How does a binder grip a surface where flexible loops, rich in glutamate, surround a few short stretches of strand? It has to accommodate the charges, find partners for exposed backbone and fit against mostly small side chains. Here that surface belongs to a cupin type-2 domain-containing protein from Vallitalea guaymasensis, and the binder is a nanobody.

Target sequence: MHMILPEGEALPEHYSNSNVYMTVVKGKLTIALDGEPTREYACGTLLKIPYQTKMNVVNRHAETLELIVVKAPAPKAQF

Starting nanobody: EVQLVESGGGLVQAGGSLRLSCVASGITFGDNYVAWYRQPPGNERDWVATIFDGRTYYADSVKGRFTVSRDNAKNTLYLQMNSLEPEDTATYYCWDQSNNIWGQGTLVTVSS

The two are predicted to dock like this:
Amino acid sequence: MHMILPEGEALPEHYSNSNVYMTVVKGKLTIALDGEPTREYACGTLLKIPYQTKMNVVNRHAETLELIVVKAPAPKAQF
Amino acid sequence: EVQLVESGGGLVQAGGSLRLSCVASGITFGDNYVAWYRQPPGNERDWVATIFDGRTYYADSVKGRFTVSRDNAKNTLYLQMNSLEPEDTATYYCWDQSNNIWGQGTLVTVSS
Repeated sequence: MHMILPEGEALPEHYSNSNVYMTVVKGKLTIALDGEPTREYACGTLLKIPYQTKMNVVNRHAETLELIVVKAPAPKAQF
Repeated sequence: EVQLVESGGGLVQAGGSLRLSCVASGITFGDNYVAWYRQPPGNERDWVATIFDGRTYYADSVKGRFTVSRDNAKNTLYLQMNSLEPEDTATYYCWDQSNNIWGQGTLVTVSS
């Protein structure tokens, strides 16, 4: 999933029901995970966001933020 | 203790107006990225509007109808909502991005 976020805009708050892999392909990512301080990541960063994590993504910078987001399901009963 | 408290929600007819307030204590909004989100019943919190470093930004669905503003002397964020539609019905939340702190929300119900 390719997400494009102009300056000042934010994505809807997301509660991941899967593992989320987020690659910053342009601009800078500002992200708040539940219970943690907000962090900023440069282009070229890959983040893994664990299953059942609440997150808020914003673009605080003039350059357009572009992300590639991949959801990988949590392992089911693996017996 | 850092706290954000929203107010001004209520029941309003379609086409009407409301002004929401968010008062901060324990922090100063200043030039921080502070935003309004809304959560329609049974849905995720959607981004509505932001004020950051003196500039304002809006989701497409509210552009031209909603106005975000900040009064730093009162440490208060406002959302003026005009031309309200039933799909604006939601709990409205204030968020301070720097501290990752949310208010408790104020319910807006728009009847047709």

Numbering is sequential along each chain, with no antibody scheme applied. All structures and outcomes are computed predictions, untested by experiment.

At the start, the binder's framework R45 pairs with target E13 through both backbone and charge, while framework W47 rests on target E9 and A10. CDR1 and CDR2 reach target E7, G8, V58 and R60, and CDR3 lies across the strands bearing T30, A32 and N56. Each trial makes substitutions in the template, the best design so far.

## Trial 1: N100Q

What happens when N100Q lengthens an amide in CDR3? The substitution is predicted to be strongly deleterious. Binder N100 lies against target A32 and hydrogen-bonds to the backbone of L33 and E36, whereas the variant has no reliable placement. In this template, an extra methylene may carry the amide past those partners.

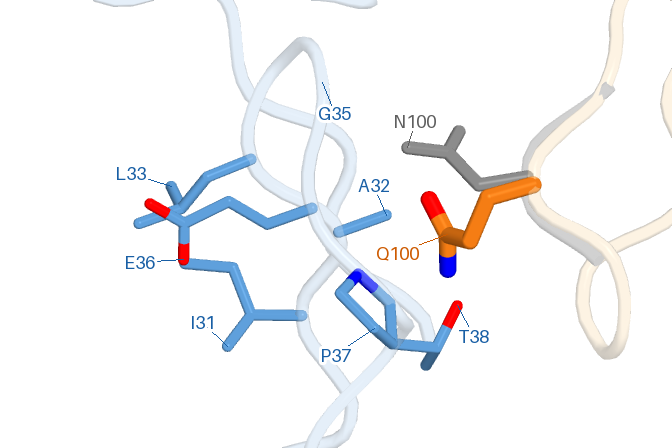
N100Q overlaid on the template's pose near target A32, L33 and E36, with the old side chain gray, the new one orange and target residues blue. In every panel, a dashed line is a polar contact in that particular model; the text goes by what most predictions agree on, which may be fewer bonds.

## Trial 2: Y57R+Y58R+N100M

How does Y57R+Y58R+N100M fare? The prediction is strongly deleterious, with no dependable pose. In CDR2, Y57 covers target E7 and G8, and Y58 grazes E9. Arginines might seem suited to these acids, but they replace flat rings, and methionine cannot reproduce the hydrogen bonds of N100. Any of the changes could be responsible.

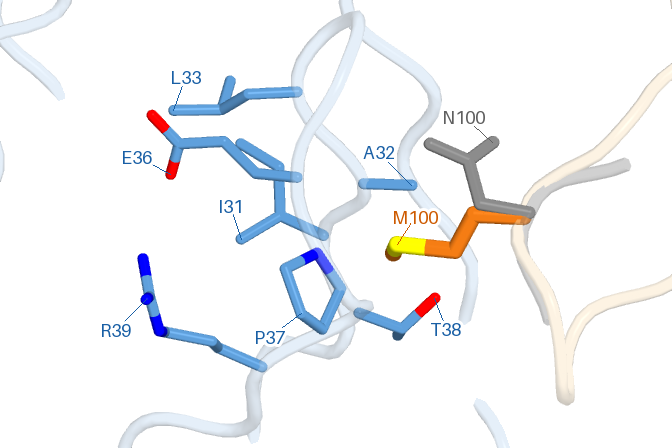
N100M overlaid on the template's pose beside target A32, L33 and E36.

## Trial 3: Y57L+Q97Y+N100W

Does the more hydrophobic set Y57L+Q97Y+N100W help? It is predicted to be highly deleterious. Binder Q97, in CDR3, sits against target T30 and T38 and hydrogen-bonds to T38 and R60. The variant finds no clear position, perhaps because large rings replace the CDR3 amides, although Y57 also loses its ring.

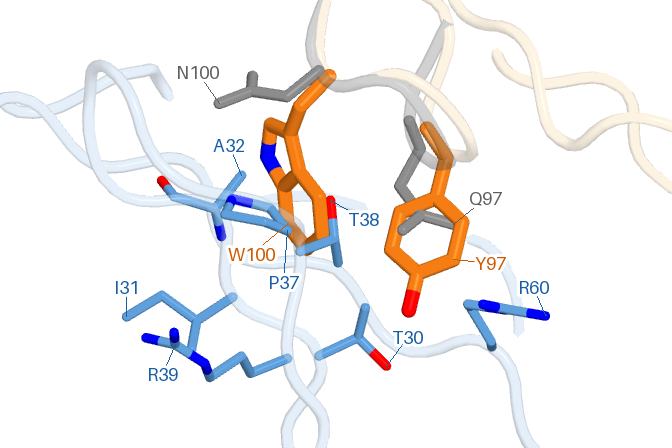
Q97Y and N100W superimposed on the template's pose near target T30, A32, T38 and R60.

## Trial 4: Y33W+F52Y+Y57N

What follows from Y33W+F52Y+Y57N? A strongly deleterious effect is predicted. In CDR1, Y33 hydrogen-bonds to the backbone of target G8 and touches V58, while F52 in CDR2 leans on target R60. Tryptophan lacks the hydroxyl of Y33, and asparagine offers less surface than Y57. With no trustworthy pose, the effects cannot be separated.

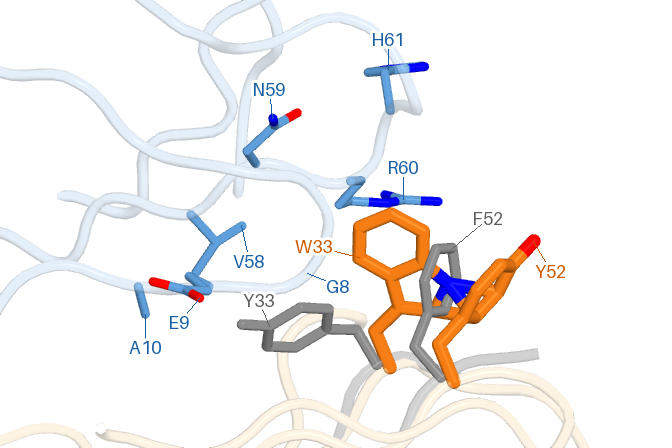
Y33W and F52Y overlaid on the template's pose around target G8, V58 and R60.

## Trial 5: Q97W

Can CDR3 take Q97W alone? This is predicted to be severely deleterious, and the complex becomes uncertain. A rigid indole probably fits poorly where the slender glutamine runs past target T30 and T38, and it cannot offer the same polar groups to T38 and R60.

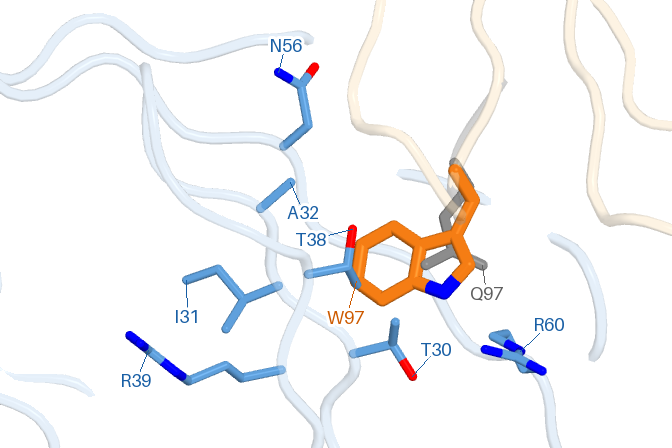
Q97W laid over the template's pose by target T30, T38 and R60.

## Trial 6: Y57K

What does the positive charge of Y57K bring? The substitution is predicted to be strongly deleterious. Although target E7 is close, no reliable pose emerges. Glycine leaves the backbone exposed at target G8, and a flexible lysine probably covers it less well than tyrosine.

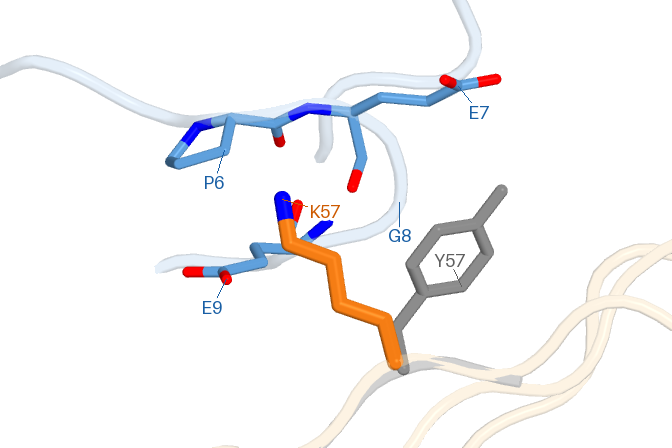
Y57K overlaid on the template's pose next to target E7 and G8.

## Trial 7: F52V

What if F52V shrinks a side chain in CDR2? The predicted effect is highly deleterious. The ring that meets target R60 is gone, and the binder cannot be placed with confidence. That contact need not be the cause, since the ring may also support neighbouring binder residues.

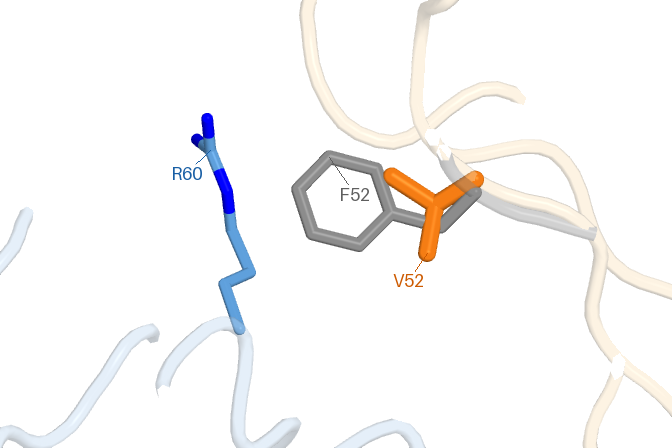
F52V superimposed on the template's pose beside target R60.

## Trial 8: N100V

Does N100V suit CDR3? It is predicted to be strongly deleterious, leaving the pose unresolved. Valine could in principle rest on target A32, but its side chain cannot hydrogen-bond to the backbone of L33 or E36. This position seems to need more than a small hydrophobic group.

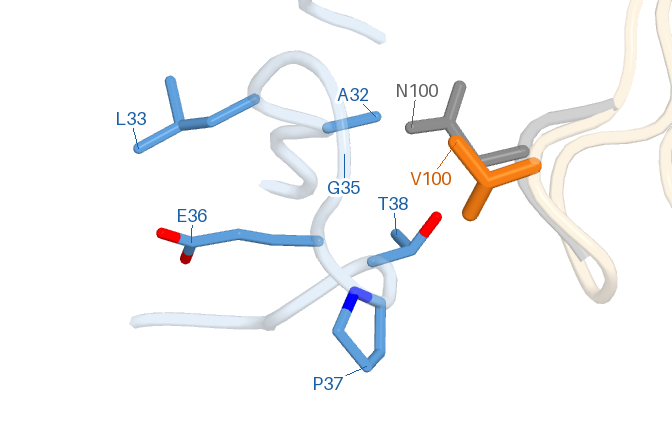
N100V overlaid on the template's pose near target A32, L33 and E36.

## Trial 9: Y57Q

How does the uncharged, polar Y57Q behave? The prediction is deleterious. The binder adopts a different pose, with Q57 against target N17 instead of E7 and G8. The shift suggests that tyrosine helps hold the original orientation.

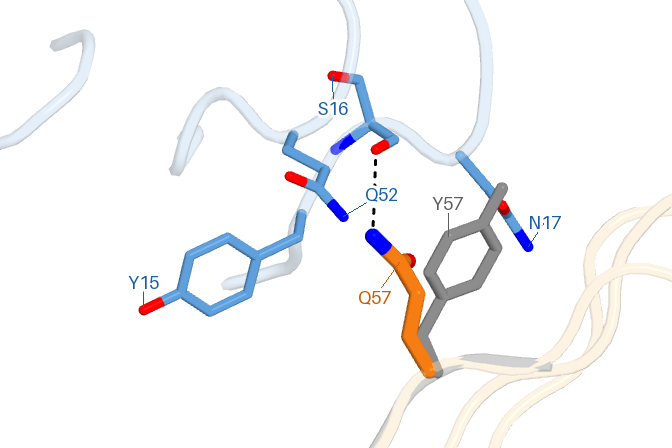
Y57Q near target Y15, S16 and N17, with the old binder laid onto the new pose.

## Trial 10: Q97Y

What does Q97Y do on its own? It is predicted to be severely deleterious, with no credible placement. Tyrosine can hydrogen-bond, but its hydroxyl projects from a rigid ring. As with tryptophan, the likely difficulty is fitting that bulk beside target T30, T38 and R60.

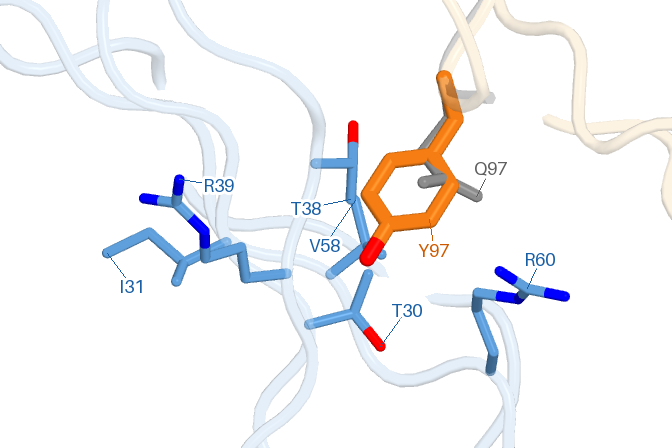
Q97Y laid over the template's pose among target T30, T38 and R60.

## Trial 11: Y57H

Can Y57H stand in for tyrosine? A strongly deleterious result is predicted, and the pose is uncertain. Histidine retains a ring, but a smaller, more polar one, which may be a poorer match for target E7 and G8.

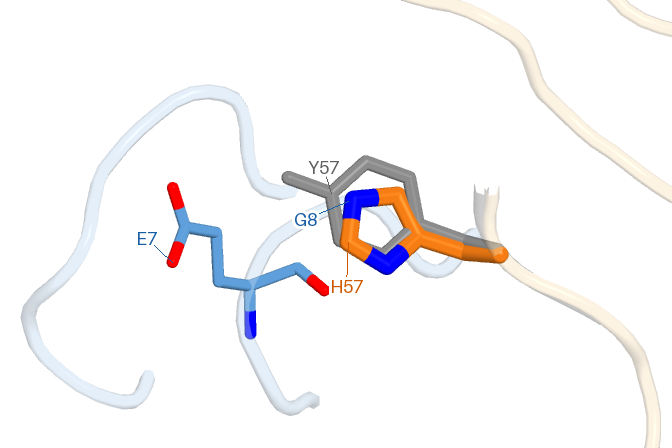
Y57H overlaid on the template's pose at target E7 and G8.

## Trial 12: S98D

What comes of adding an acid to CDR3 with S98D? The substitution is predicted to be beneficial. Serine only brushes target T38, whereas aspartate forms a salt bridge with target R60. Binder Y33 also gains contact with R60, and Q97 with V58. Pairing with a basic residue on this largely acidic surface plausibly steadies the loop. S98D enters the template.

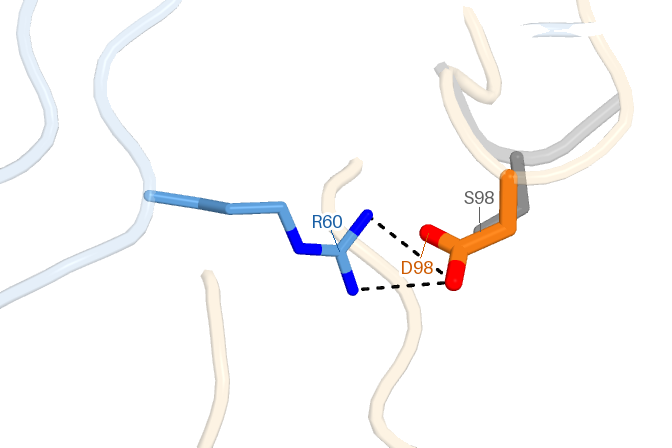
S98D beside target R60.

## Trial 13: F52R+Y57H+N100D

How does the template respond to F52R+Y57H+N100D? The set is predicted to be highly deleterious and gives no reliable pose. Arginine brings positive charge toward target R60, and aspartate brings negative charge toward target E36. Histidine also replaces Y57, which now hydrogen-bonds to target E7. Each is a possible cause.

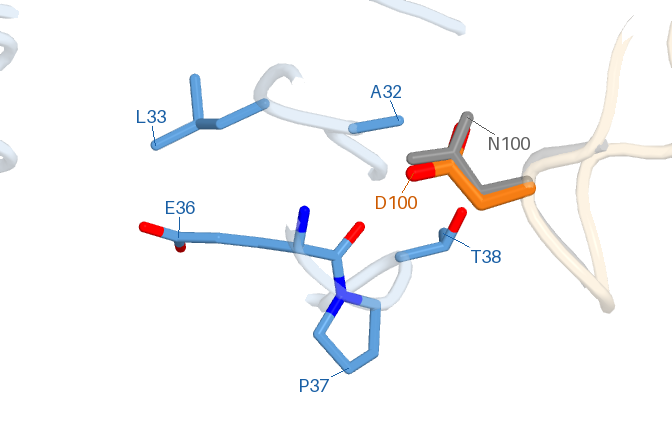
N100D superimposed on the template's pose near target A32, L33 and E36.

## Trial 14: Y33K+R55S+D98T

What is the effect of Y33K+R55S+D98T? It is predicted to be strongly deleterious, and the binder's position is unclear. The charges that pair binder D98 with target R60, and R55 in CDR2 with target E7, both disappear. Lysine meanwhile replaces a ring next to R60, where repulsion may add to the cost.

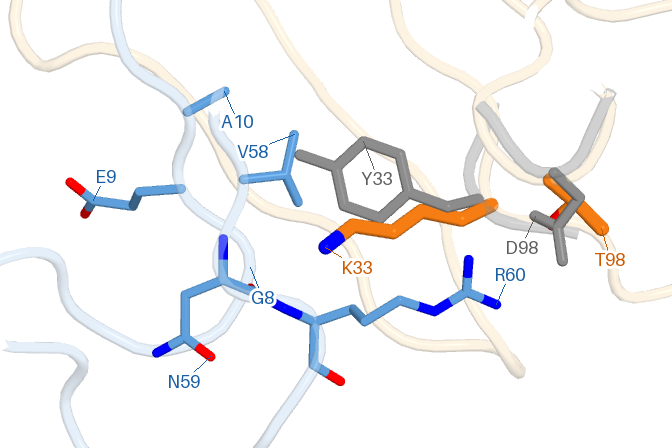
Y33K and D98T overlaid on the template's pose around target G8, V58 and R60.

## Trial 15: T50G+R55M+Y57D

Can CDR2 accommodate T50G+R55M+Y57D? The prediction is severely deleterious, with no dependable complex. Binder T50 has only a glancing contact with target G8. The other substitutions remove the positive partner of target E7 and put an acid beside it, a plausible but unisolated explanation.

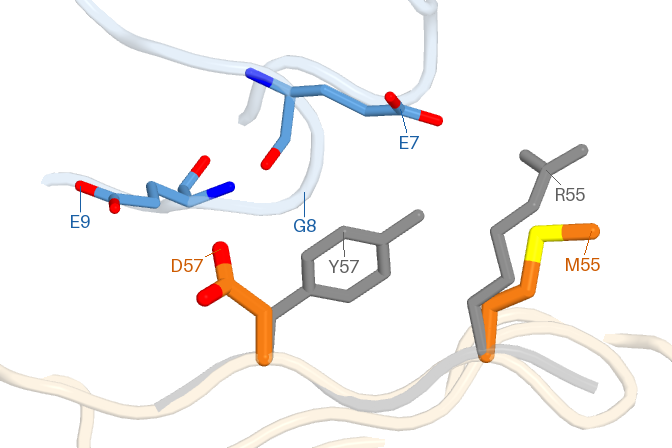
Y57D and R55M laid over the template's pose by target E7, G8 and E9.

## Trial 16: F52Y+W95V+N100Q

Where does F52Y+W95V+N100Q lead? The combination is predicted to be beneficial, and it becomes the template. Binder Q100 gives up asparagine's backbone hydrogen bonds, packs against target A32, G35 and N56, and hydrogen-bonds to N56. In CDR3, W95 had covered target A32, N56 and V58, but V95 makes no lasting contact. Nor does Y52, where phenylalanine had met R60.

Elsewhere, binder D98 takes over from Q97 in backbone hydrogen bonding to target T38. Framework E44 gains a hydrogen bond to target H14, although framework D60 comes close to the like-charged target E9.

N100Q alone was strongly deleterious in the starting design, so context matters. Removing the bulky tryptophan may let glutamine reach N56, but the template also carries S98D, and no single substitution can take the credit.

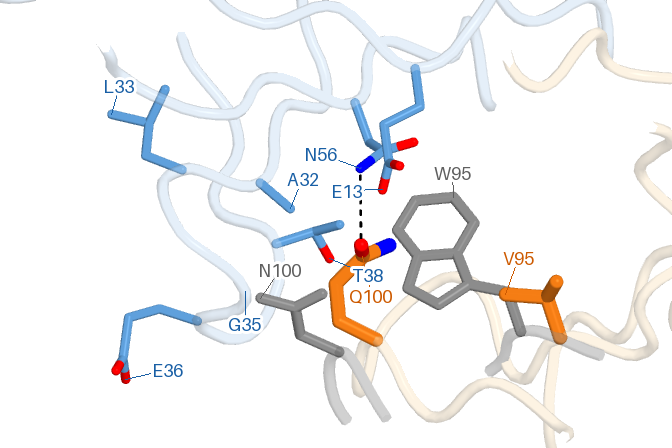
N100Q and W95V near target A32, G35 and N56.

## Trial 17: R55K

Does R55K, which keeps the charge, change anything? It is predicted to be roughly neutral and is not carried forward. Arginine's salt bridge with target E7 fades to a marginal lysine contact. That particular bridge appears dispensable, though a nearby positive charge may still matter.

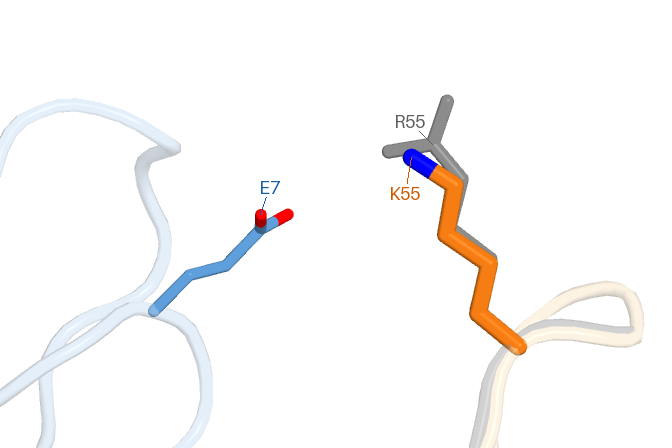
R55K next to target E7.

## Trial 18: Y33P+Y57D+D98A

What does Y33P+Y57D+D98A do? A strongly deleterious effect is predicted, without a reliable pose. Binder Y33 and D98 both engage target R60, and their replacements offer neither ring nor charge. Proline may also distort CDR1, while aspartate at 57 would face target E7.

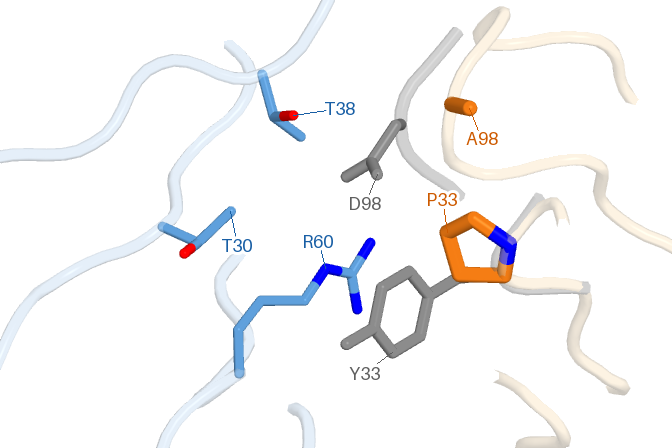
D98A and Y33P overlaid on the template's pose near target T30, T38 and R60.

## Trial 19: Y57H+Y58F+N99T

How does Y57H+Y58F+N99T compare? It is predicted to be strongly deleterious. Binder H57 still lies on target E7 and G8, now hydrogen-bonding to the backbone of E7, and T50 gains a hydrogen bond to the G8 backbone. F58 loses a faint contact with target E9, while T99 in CDR3 skims G35 but no longer P37. These modest changes do not explain so large a decline, though Y57H was also deleterious alone.

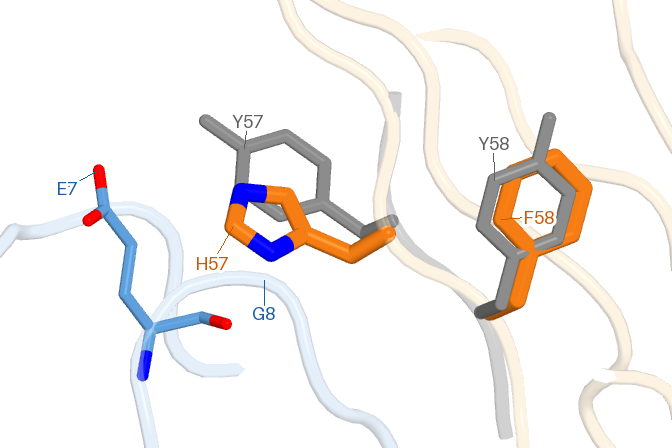
Y57H and Y58F beside target E7 and G8.

## What the target wants

The best design is the template from trial 16, carrying F52Y+W95V+S98D+N100Q. It is predicted to be a large improvement on the start, with a confidently modelled interface.

Final nanobody: EVQLVESGGGLVQAGGSLRLSCVASGITFGDNYVAWYRQPPGNERDWVATIYDGRTYYADSVKGRFTVSRDNAKNTLYLQMNSLEPEDTATYYCVDQDNQIWGQGTLVTVSS

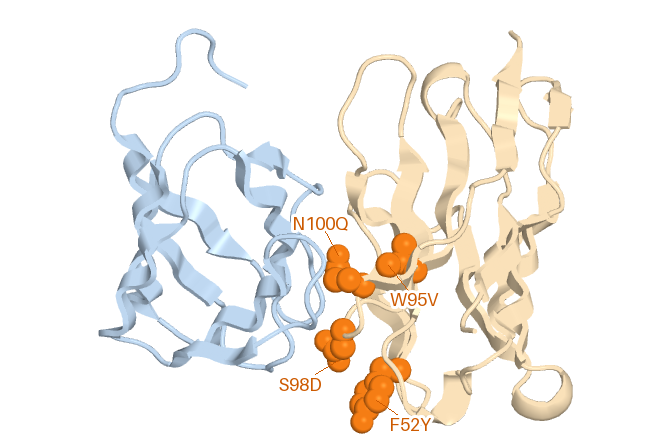
The whole final complex, with the target pale blue, the binder pale orange and side chains that differ from the start as orange spheres.

The predictions favor tyrosine at binder position 57, covering target E7 and G8, and aspartate at 98, engaging target R60 and T38. They favor an amide at 100 suited to its surroundings: asparagine in the starting design, or glutamine reaching target N56 when accompanied by V95, Y52 and D98.

Binder Y33 rests on R60, though it was never changed alone. Framework E44, R45 and W47 hold the target stretch from G8 to H14, and alternatives there are untested. Position 55 accepts arginine or lysine, and position 52 seems to prefer an aromatic ring even without steady target contact.

The predictions argue against replacing Y57, putting large aromatics at 97, or using valine at 52 or 100. Adding positive charge merely because the target is acidic finds no support, and the clearest single gain comes from an acid placed beside the target's arginine.